# Mutational analysis of a minibinder against a DUF218 domain-containing protein

The target is a DUF218 domain-containing protein from an unclassified Gloeocapsa.

Target sequence: MGIIPIRLIITLKTVPQPQAILILGGNVERIQQGIEFAKTHPDLDIWISCRPNACRYLKPFVNQERVYYDYCATDTLSNFICTLQPFLDQKIRYVYLLTSDYHLPRSSAIATIIFGSHGIAVEPISLPSDQSTSESWLLILRDSLRSLVWLIFKSSNK

Starting binder sequence: HLPPDLRRLLAIFLPFFTGPPEDQPAIREEMAEYAAENGELGEAGRRARAADPNDPNYMDAMDRAEQRLLDAMFRMMMRMLRRWMRANGLPPL

Here is the predicted structure of the unmutated complex.
């Protein structure tokens, strides 16, 4: 997979602006706030990683020509595993990463490992929430390790 | 080096730290059963098993359930470590 910092430096030199928006759709509020952010970037395609029922009710509020739904994910790690190959296929190398403020540290860690090892950079965008509880450092460590193990063994469900 | 009960704990929970996404439901169930057997957390494990993958908020709910399971594992680990340290005359953490 190459050295992550070197690959990201090369990416940011060649793609200085994000090319797409990735919304981690783990809950409906996150998706709704992500759509509002996307309105400030009308030229960017929107990728929403979500359960089908979460995204199904948003179709009346979203310009469908710009929107790509990814229904493969069941957890935060799979948000990135499932979107990785589609992003590589479409030559997307730099994306806005949108998730709730309490979730952003863990999501960023996984993105750095999974996307960063393939030369995809992220620009983290924190969506405000009413949650006072931060995710534990243990959960962040756990998913960082899962991400590294997945890279090493290239899980058959890639 | 490590106490036997700590080694058993890690062997049960190692897949939680290394497993791919498709294995996570089974891993969570094994962890929740072990935590409940050790007095920590039966209800959170049961709620995680009951969650509907088609629920719009499924992934956020699973994140919270996994955080509770991980916190329970850490508490068990620290109890076992403190017990081992006392048995060996070491200062407590």
């Amino acid at each position: 997979m190459g050295i992550i910092p070197i690959r990201l430096i090369i990416t940011l030199k060649t793609v200085p602006q994000p090319q797409a928006i990735l919304i981690l759709g783990g809950n409906v509020e996150r998706i709704q706030q992500g759509i509002e952010f996307a309105k400030t970037h009308p030229d960017l395609d929107i990728w929403i990683s979500c359960r089908p029922n979460a995204c199904r009710y948003l179709k009346p509020f979203v310009n469908q020509e710009r929107v790509y739904y990814d229904y493969c994910a069941t957890d935060t790690l799979s948000n990135f595993i499932c979107t990785l190959q589609p992003f590589l296929d479409q030559k997307i190398r730099y994306v806005y990463l949108l998730t709730s403020d309490y979730h952003l540290p863990r999501s960023s860690a996984i993105a750095t490992i999974i996307f960063g090892s393939h030369g995809i950079a992220v620009e983290p965008i924190s969506l405000p929430s009413d949650q006072s509880t931060s995710e534990s450092w243990l959960l962040i460590l756990r998913d960082s390790l899962r991400s590294l193990v997945w890279l090493i063994f290239k899980s058959s469900n890639k | 080096h490590l106490p036997p009960d700590l080694r058993r704990l890690l062997a049960i929970f190692l897949p939680f730290f290394t497993g791919p996404p498709e294995d996570q439901p089974a891993i969570r169930e094994e962890m929740a059963e072990y935590a409940a057997e050790n007095g920590e957390l039966g209800e959170a494990g049961r709620r995680a098993r009951a969650a509907d993958p088609n629920d719009p908020n499924y992934m956020d709910a699973m994140d919270r359930a996994e955080q509770r399971l991980l916190d329970a594992m850490f508490r068990m680990m620290m109890r076992m470590l403190r017990r081992w340290m006392r048995a060996n005359g070491l200062p407590p953490l």

All complexes described here are computed models, and the binding outcomes drawn from them are predictions rather than measurements.

## 1. Phe17Glu/Arg64Leu

The binder mutations Phe17Glu/Arg64Leu are predicted to impair binding. In the parent sequence, Phe17 of helix 1 rests against target Arg142 and shares a backbone hydrogen bond with target Arg146, while Arg64 of helix 4 hydrogen-bonds to target Gln131. Neither replacement keeps a stable contact, and the binder shifts on the target. The effects of the two mutations cannot be separated, and both are discarded.

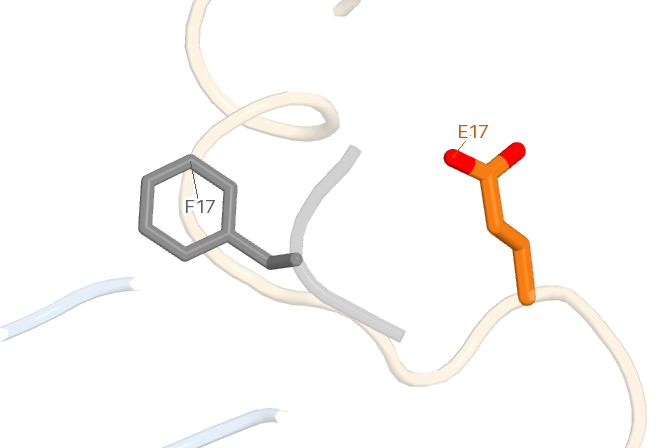
Phe17Glu, with the old binder overlaid on the new model, the old side chain gray and the new one orange; target residues, otherwise blue, are too distant to appear. Dashes in these pictures mark polar contacts in a single prediction; some don't hold up in repeat predictions, and the text doesn't count them.

## 2. Phe16Leu/Phe17His

Predicted binding is far weaker with Phe16Leu/Phe17His. Both helix 1 phenylalanines originally lie against target Arg142, which also hydrogen-bonds to the backbone of binder Phe16. The mutant cannot be placed reliably on the target, so its contacts are unknown. Reduced nonpolar cover for the arginine is one possible cause. The parent sequence stands.

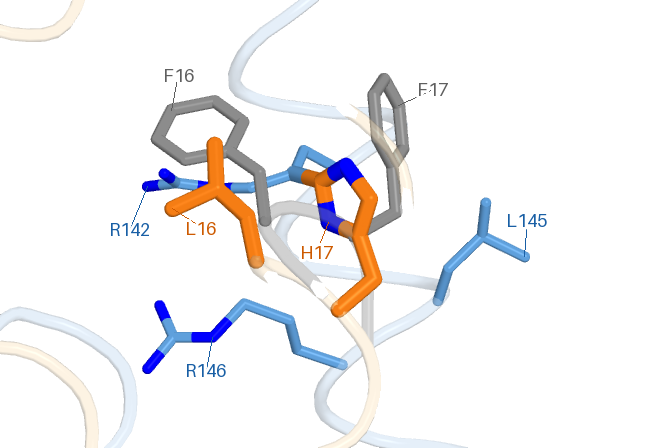
Phe16Leu/Phe17His, shown with target Arg142, Leu145 and Arg146.

## 3. Asn54Phe/Asp55Pro

Asn54Phe/Asp55Pro is computed to be highly unfavorable and is not kept. In the original binder loop, Asn54 makes a backbone hydrogen bond with target Asn53, and Asp55 has no persistent partner. The mutant gives no dependable model of the complex. Proline restricts backbone geometry and might distort this loop, although the bulky phenylalanine could also be responsible.

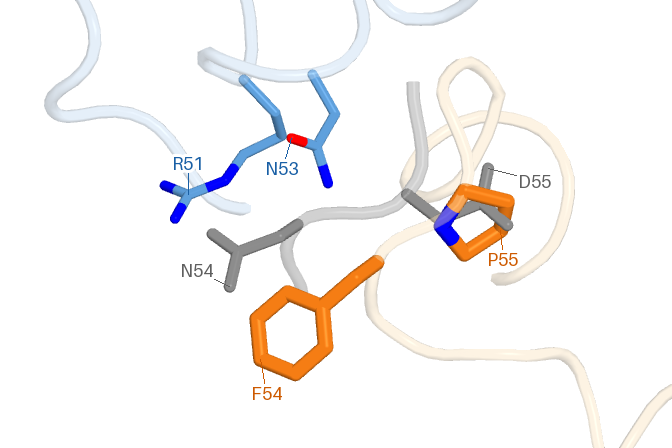
Asn54Phe/Asp55Pro, shown with target Arg51 and Asn53.

## 4. Pro21Met

Pro21Met is predicted to destabilize the complex. Binder Pro21, in helix 2, nestles against target Asp75, Leu77, Ser78 and Ile81. Methionine leaves this patch and only grazes target Arg142, while binder Thr18 and Gln24 also lose contacts. The compact, rigid ring appears to fit here better than a long side chain, and proline is retained.

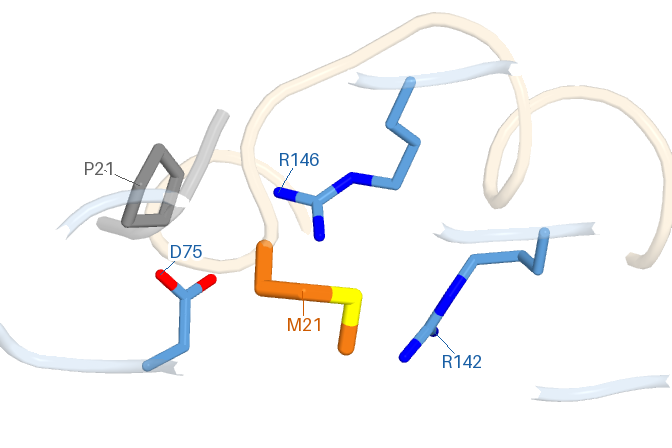
Pro21Met, with the old binder overlaid on the new model, near target Asp75, Arg142 and Arg146.

## 5. Phe17Met

Phe17Met is predicted to improve binding. Methionine preserves the contact with target Arg142, although the backbone hydrogen bond with target Arg146 disappears. Elsewhere, binder Gln67 gains a contact with target Leu139. A flexible nonpolar chain may settle against the arginine more easily than an aromatic ring does. Met17 becomes part of the parent sequence.

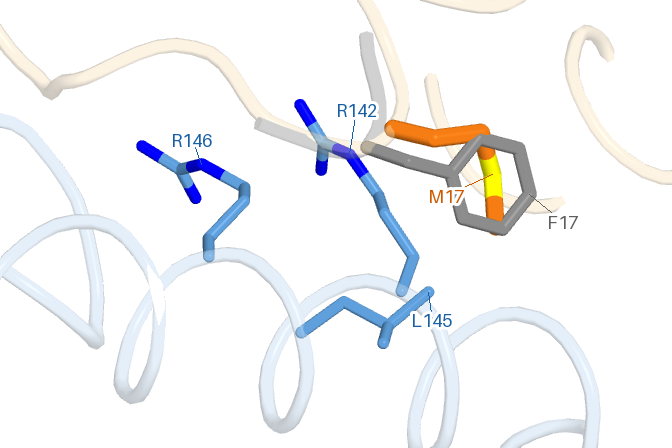
Phe17Met, shown with target Arg142, Leu145 and Arg146.

## 6. Met17Arg/Asn54Gln

The pair Met17Arg/Asn54Gln is predicted to be severely damaging. Where methionine lay against target Arg142, arginine now brings a second positive charge. The binder shifts, and its Phe16 and Thr18 lose their contacts with target Arg142 and Val149, respectively. Binder Gln54 keeps the backbone hydrogen bond to target Asn53 and adds further hydrogen bonding there. Repulsion at position 17 is thus the likelier cause, though it is not tested alone. Neither mutation is kept.

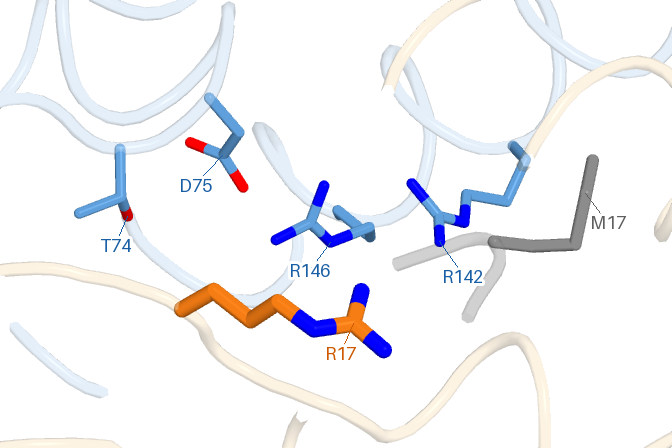
Met17Arg, with the old binder overlaid on the new model, near target Thr74, Asp75, Arg142 and Arg146.

## 7. Met59Tyr

With Met59Tyr, predicted binding is weaker. Binder Met59, in helix 4, fits among target Gly26, Cys50, Arg51, Thr74 and Asp75. Tyrosine touches only Arg51 and Thr74 of this group, hydrogen-bonding to the former, and neighboring binder Asp60 loses its hold on target Asn27. The large ring may be hard to accommodate among these target loops, and methionine stays.

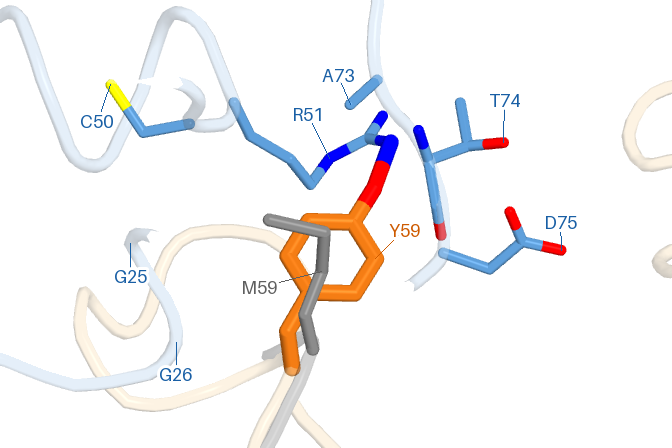
Met59Tyr among target residues including Gly26, Cys50, Arg51, Thr74 and Asp75.

## 8. Met59His

Met59His is predicted to be tolerated, with essentially no change. Histidine maintains the contacts with target Gly26, Arg51 and Thr74 but gives up those with Cys50 and Asp75. Together with the tyrosine trial, this suggests that size matters more here than a strictly nonpolar character. The parent sequence keeps Met59.

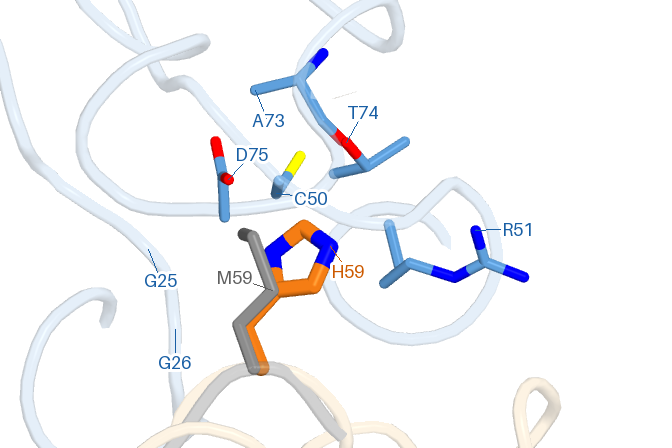
Met59His among target residues including Gly26, Cys50, Arg51, Thr74 and Asp75.

## 9. Glu66Arg

The charge reversal Glu66Arg is computed to be unfavorable. In binder helix 4, Glu66 forms a salt bridge with target Arg142, and arginine probably turns that attraction into repulsion. Binder Pro21 and Gln24 also lose some contacts, which new ones to target Trp137 and Leu141 apparently fail to offset. Glutamate is retained.

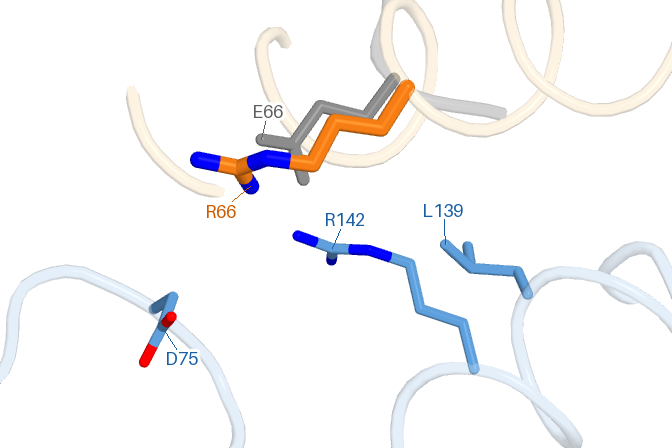
Glu66Arg, shown with target Asp75, Leu139 and Arg142.

## 10. Ala32Leu/Gln67Glu

Ala32Leu/Gln67Glu is predicted to be advantageous, and both mutations enter the parent sequence. Binder position 32, in helix 2, has no lasting target contact with either side chain. In helix 4, Glu67 behaves like the glutamine, touching target Glu135, Ser136 and Leu139 and hydrogen-bonding to the Ser136 backbone. Elsewhere, binder Pro56 reaches target Val28, binder Arg64 meets target Tyr102 but nears the like-charged Arg30, and binder Met59 loses some packing. These changes neither clearly explain the gain nor assign it to one mutation.

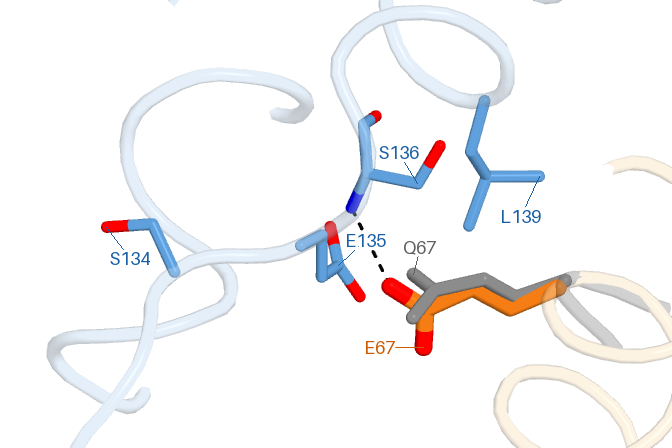
Gln67Glu, shown with target Ser134, Glu135, Ser136 and Leu139.

## 11. Asp60Tyr

Asp60Tyr leaves predicted binding about the same. Binder Asp60, in helix 4, forms a salt bridge with target Arg30 and hydrogen bonds with target Asn27 and Tyr102. Tyrosine forfeits these, but preserves the backbone hydrogen bond with target Gly26 and the packing against Tyr102. Its new hydrogen bond to target Gln131 may help balance the losses. The mutation is not carried forward.

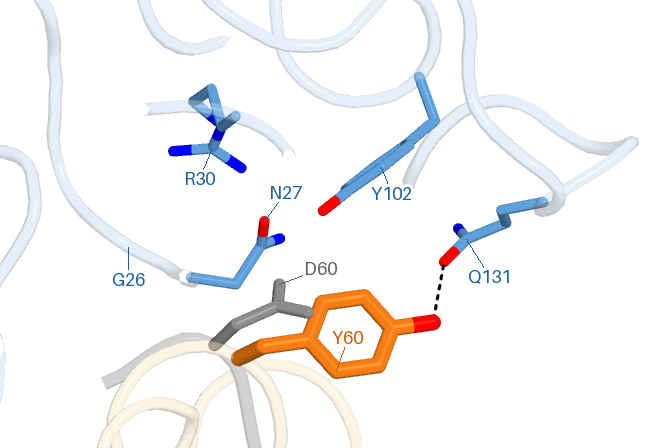
Asp60Tyr, shown with target Gly26, Asn27, Arg30, Tyr102 and Gln131.

## 12. Gln24Met

Gln24Met is predicted to stabilize the complex. Binder Gln24, in helix 2, hydrogen-bonds to target Arg142 and leans on target Arg146, and methionine keeps only the latter contact. The backbone hydrogen bond from binder Phe16 to Arg142 also goes, while binder Met59 regains target Thr74. A nonpolar chain may better suit the aliphatic stem of Arg146, though the contacts alone do not establish this. Met24 joins the parent sequence.

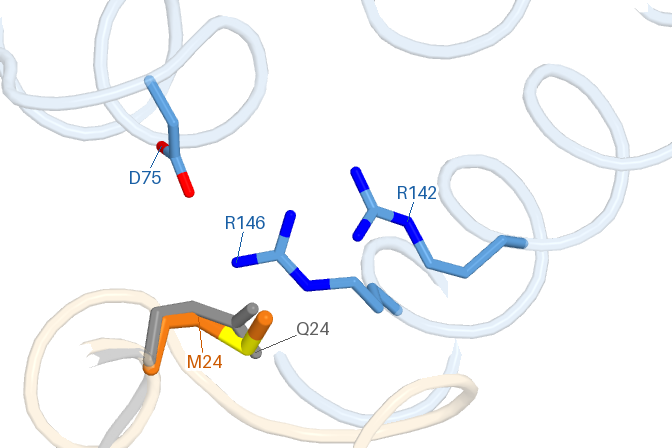
Gln24Met, shown with target Asp75, Arg142 and Arg146.

## 13. Met17Tyr

Met17Tyr is predicted to impair binding greatly. Tyrosine extends beyond methionine's partner, target Arg142, to reach target Leu141 and Leu145 as well. However, binder Thr18 separates from target Val149, and binder Pro21 from target Leu77 and Ile81. Since phenylalanine also fares less well than methionine, a rigid ring here may disturb the fit of nearby residues. Met17 remains.

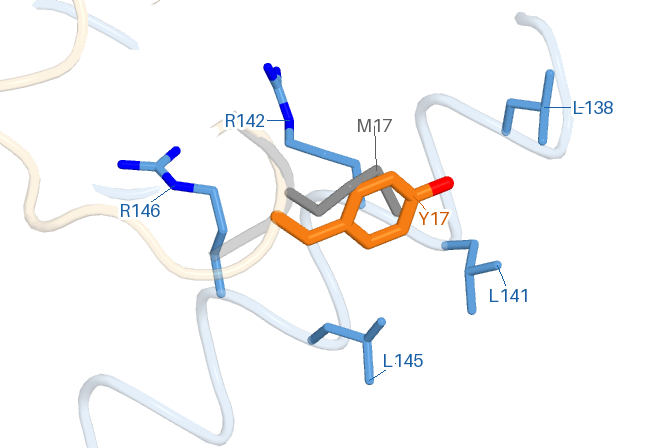
Met17Tyr, shown with target Leu138, Leu141, Arg142, Leu145 and Arg146.

## 14. Pro53Ala/Leu70Asp

Pro53Ala/Leu70Asp is computed to be strongly unfavorable. The binder loop residue Pro53 makes a backbone hydrogen bond to target Arg51, whereas alanine merely brushes target Asn53. In binder helix 4, Leu70 covers target Leu138, Leu139 and Arg142, of which aspartate reaches only Leu138. Placing a carboxylate against leucines is probably costly, but the loop mutation may contribute too. Both are discarded.

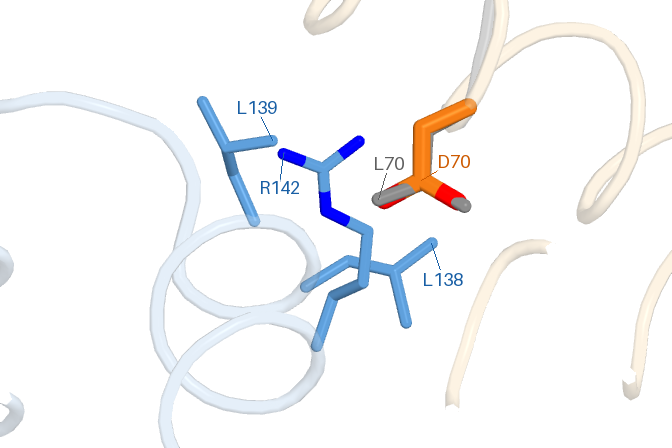
Leu70Asp, shown with target Leu138, Leu139 and Arg142.

## 15. Tyr58Gly

Tyr58Gly is computed to be roughly neutral. Binder Tyr58, in helix 4, lies against target Arg51, while glycine makes only marginal contact with target Gly26. The preceding binder loop changes partners, with Asn54 replacing Pro53 in hydrogen bonding to Arg51. The ring therefore seems dispensable, although the parent sequence retains it.

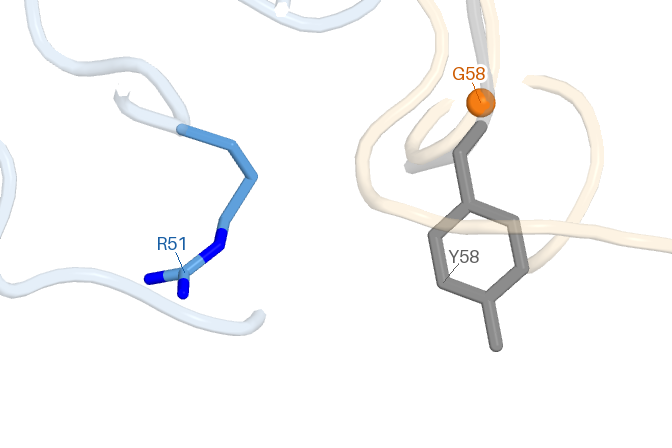
Tyr58Gly, shown with target Arg51.

## 16. Pro21Trp/Leu70Val

Predicted binding is weaker for Pro21Trp/Leu70Val, and the pair is not adopted. Tryptophan keeps proline's contacts with target Ser78 and Ile81 but misses Leu77, and binder Thr18 loses target Val149. The shorter valine still meets target Leu138 and Leu139 but no longer reaches Arg142. Excess bulk at position 21, reduced reach at position 70, or both could account for the result.

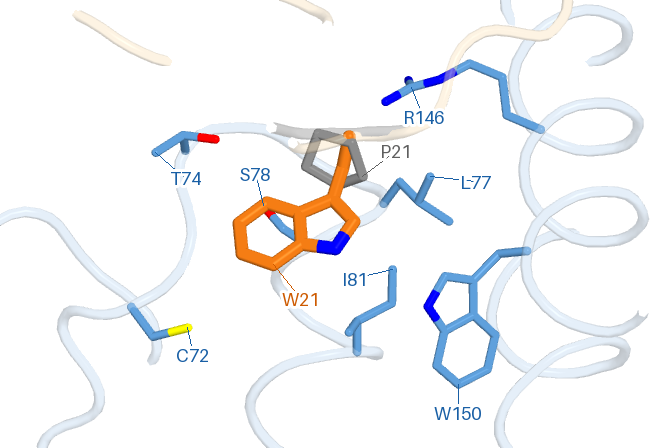
Pro21Trp among target residues including Leu77, Ser78, Ile81, Arg146 and Trp150.

## 17. Glu67Val

Glu67Val is predicted to destabilize the complex severely. Binder Glu67 lies along target Glu135, Ser136 and Leu139 and hydrogen-bonds to the Ser136 backbone. The valine side chain cannot form this bond and scarcely reaches Leu139, and binder Asp60 also loses some contacts. The position appears to need a longer, polar side chain, and valine's low helix propensity may add to the cost. Glu67 is retained.

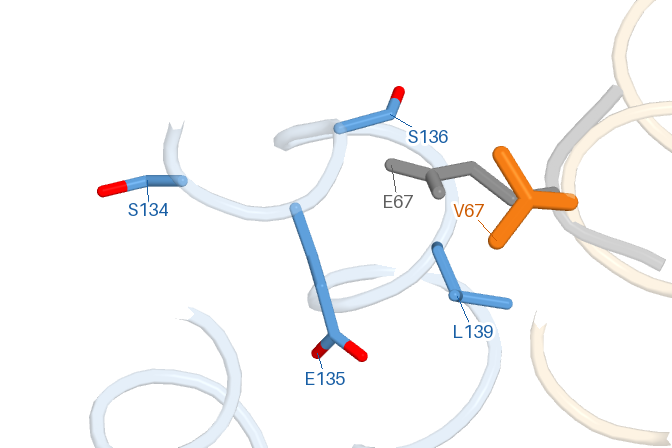
Glu67Val, shown with target Ser134, Glu135, Ser136 and Leu139.

## The final design and the preferences of the target

The best design carries Phe17Met/Gln24Met/Ala32Leu/Gln67Glu. Its predicted binding is far stronger than that of the starting binder, and its interface is modeled with confidence.

Final binder sequence: HLPPDLRRLLAIFLPFMTGPPEDMPAIREEMLEYAAENGELGEAGRRARAADPNDPNYMDAMDRAEERLLDAMFRMMMRMLRRWMRANGLPPL

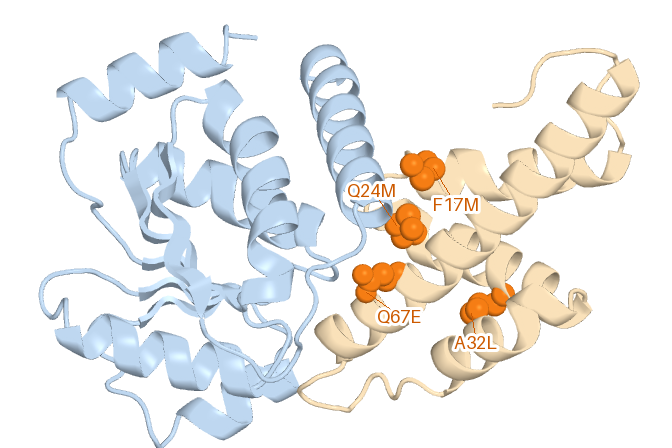
The final complex, with the target pale blue, the binder pale orange and the side chains that differ from the start as orange spheres.

The predictions favor a binder that meets target Arg142 and Arg146 with nonpolar side chains and a complementary charge. Binder Phe16, Met17 and Leu70 lie against Arg142, Glu66 forms a salt bridge with it, and Met24 rests on Arg146. Methionine is preferred to phenylalanine or tyrosine at position 17 and to glutamine at position 24. Nearby, compact Pro21 suits the target patch of Leu77, Ser78 and Ile81.

Along binder helix 4, the models favor glutamate or glutamine at position 67 to accept a hydrogen bond from the backbone of target Ser136. Leucine at position 70 appears to suit target Leu138 and Leu139, although that evidence comes only from paired mutations. Binder position 59 accepts methionine or histidine, while positions 58 and 60 each tolerate a very different side chain.

The predictions argue against positive charge near target Arg142, tyrosine at binder positions 17 and 59, long or bulky residues at position 21, and valine at position 67. They also caution against pursuing extra local contacts at the expense of neighboring ones, as Tyr17 illustrates.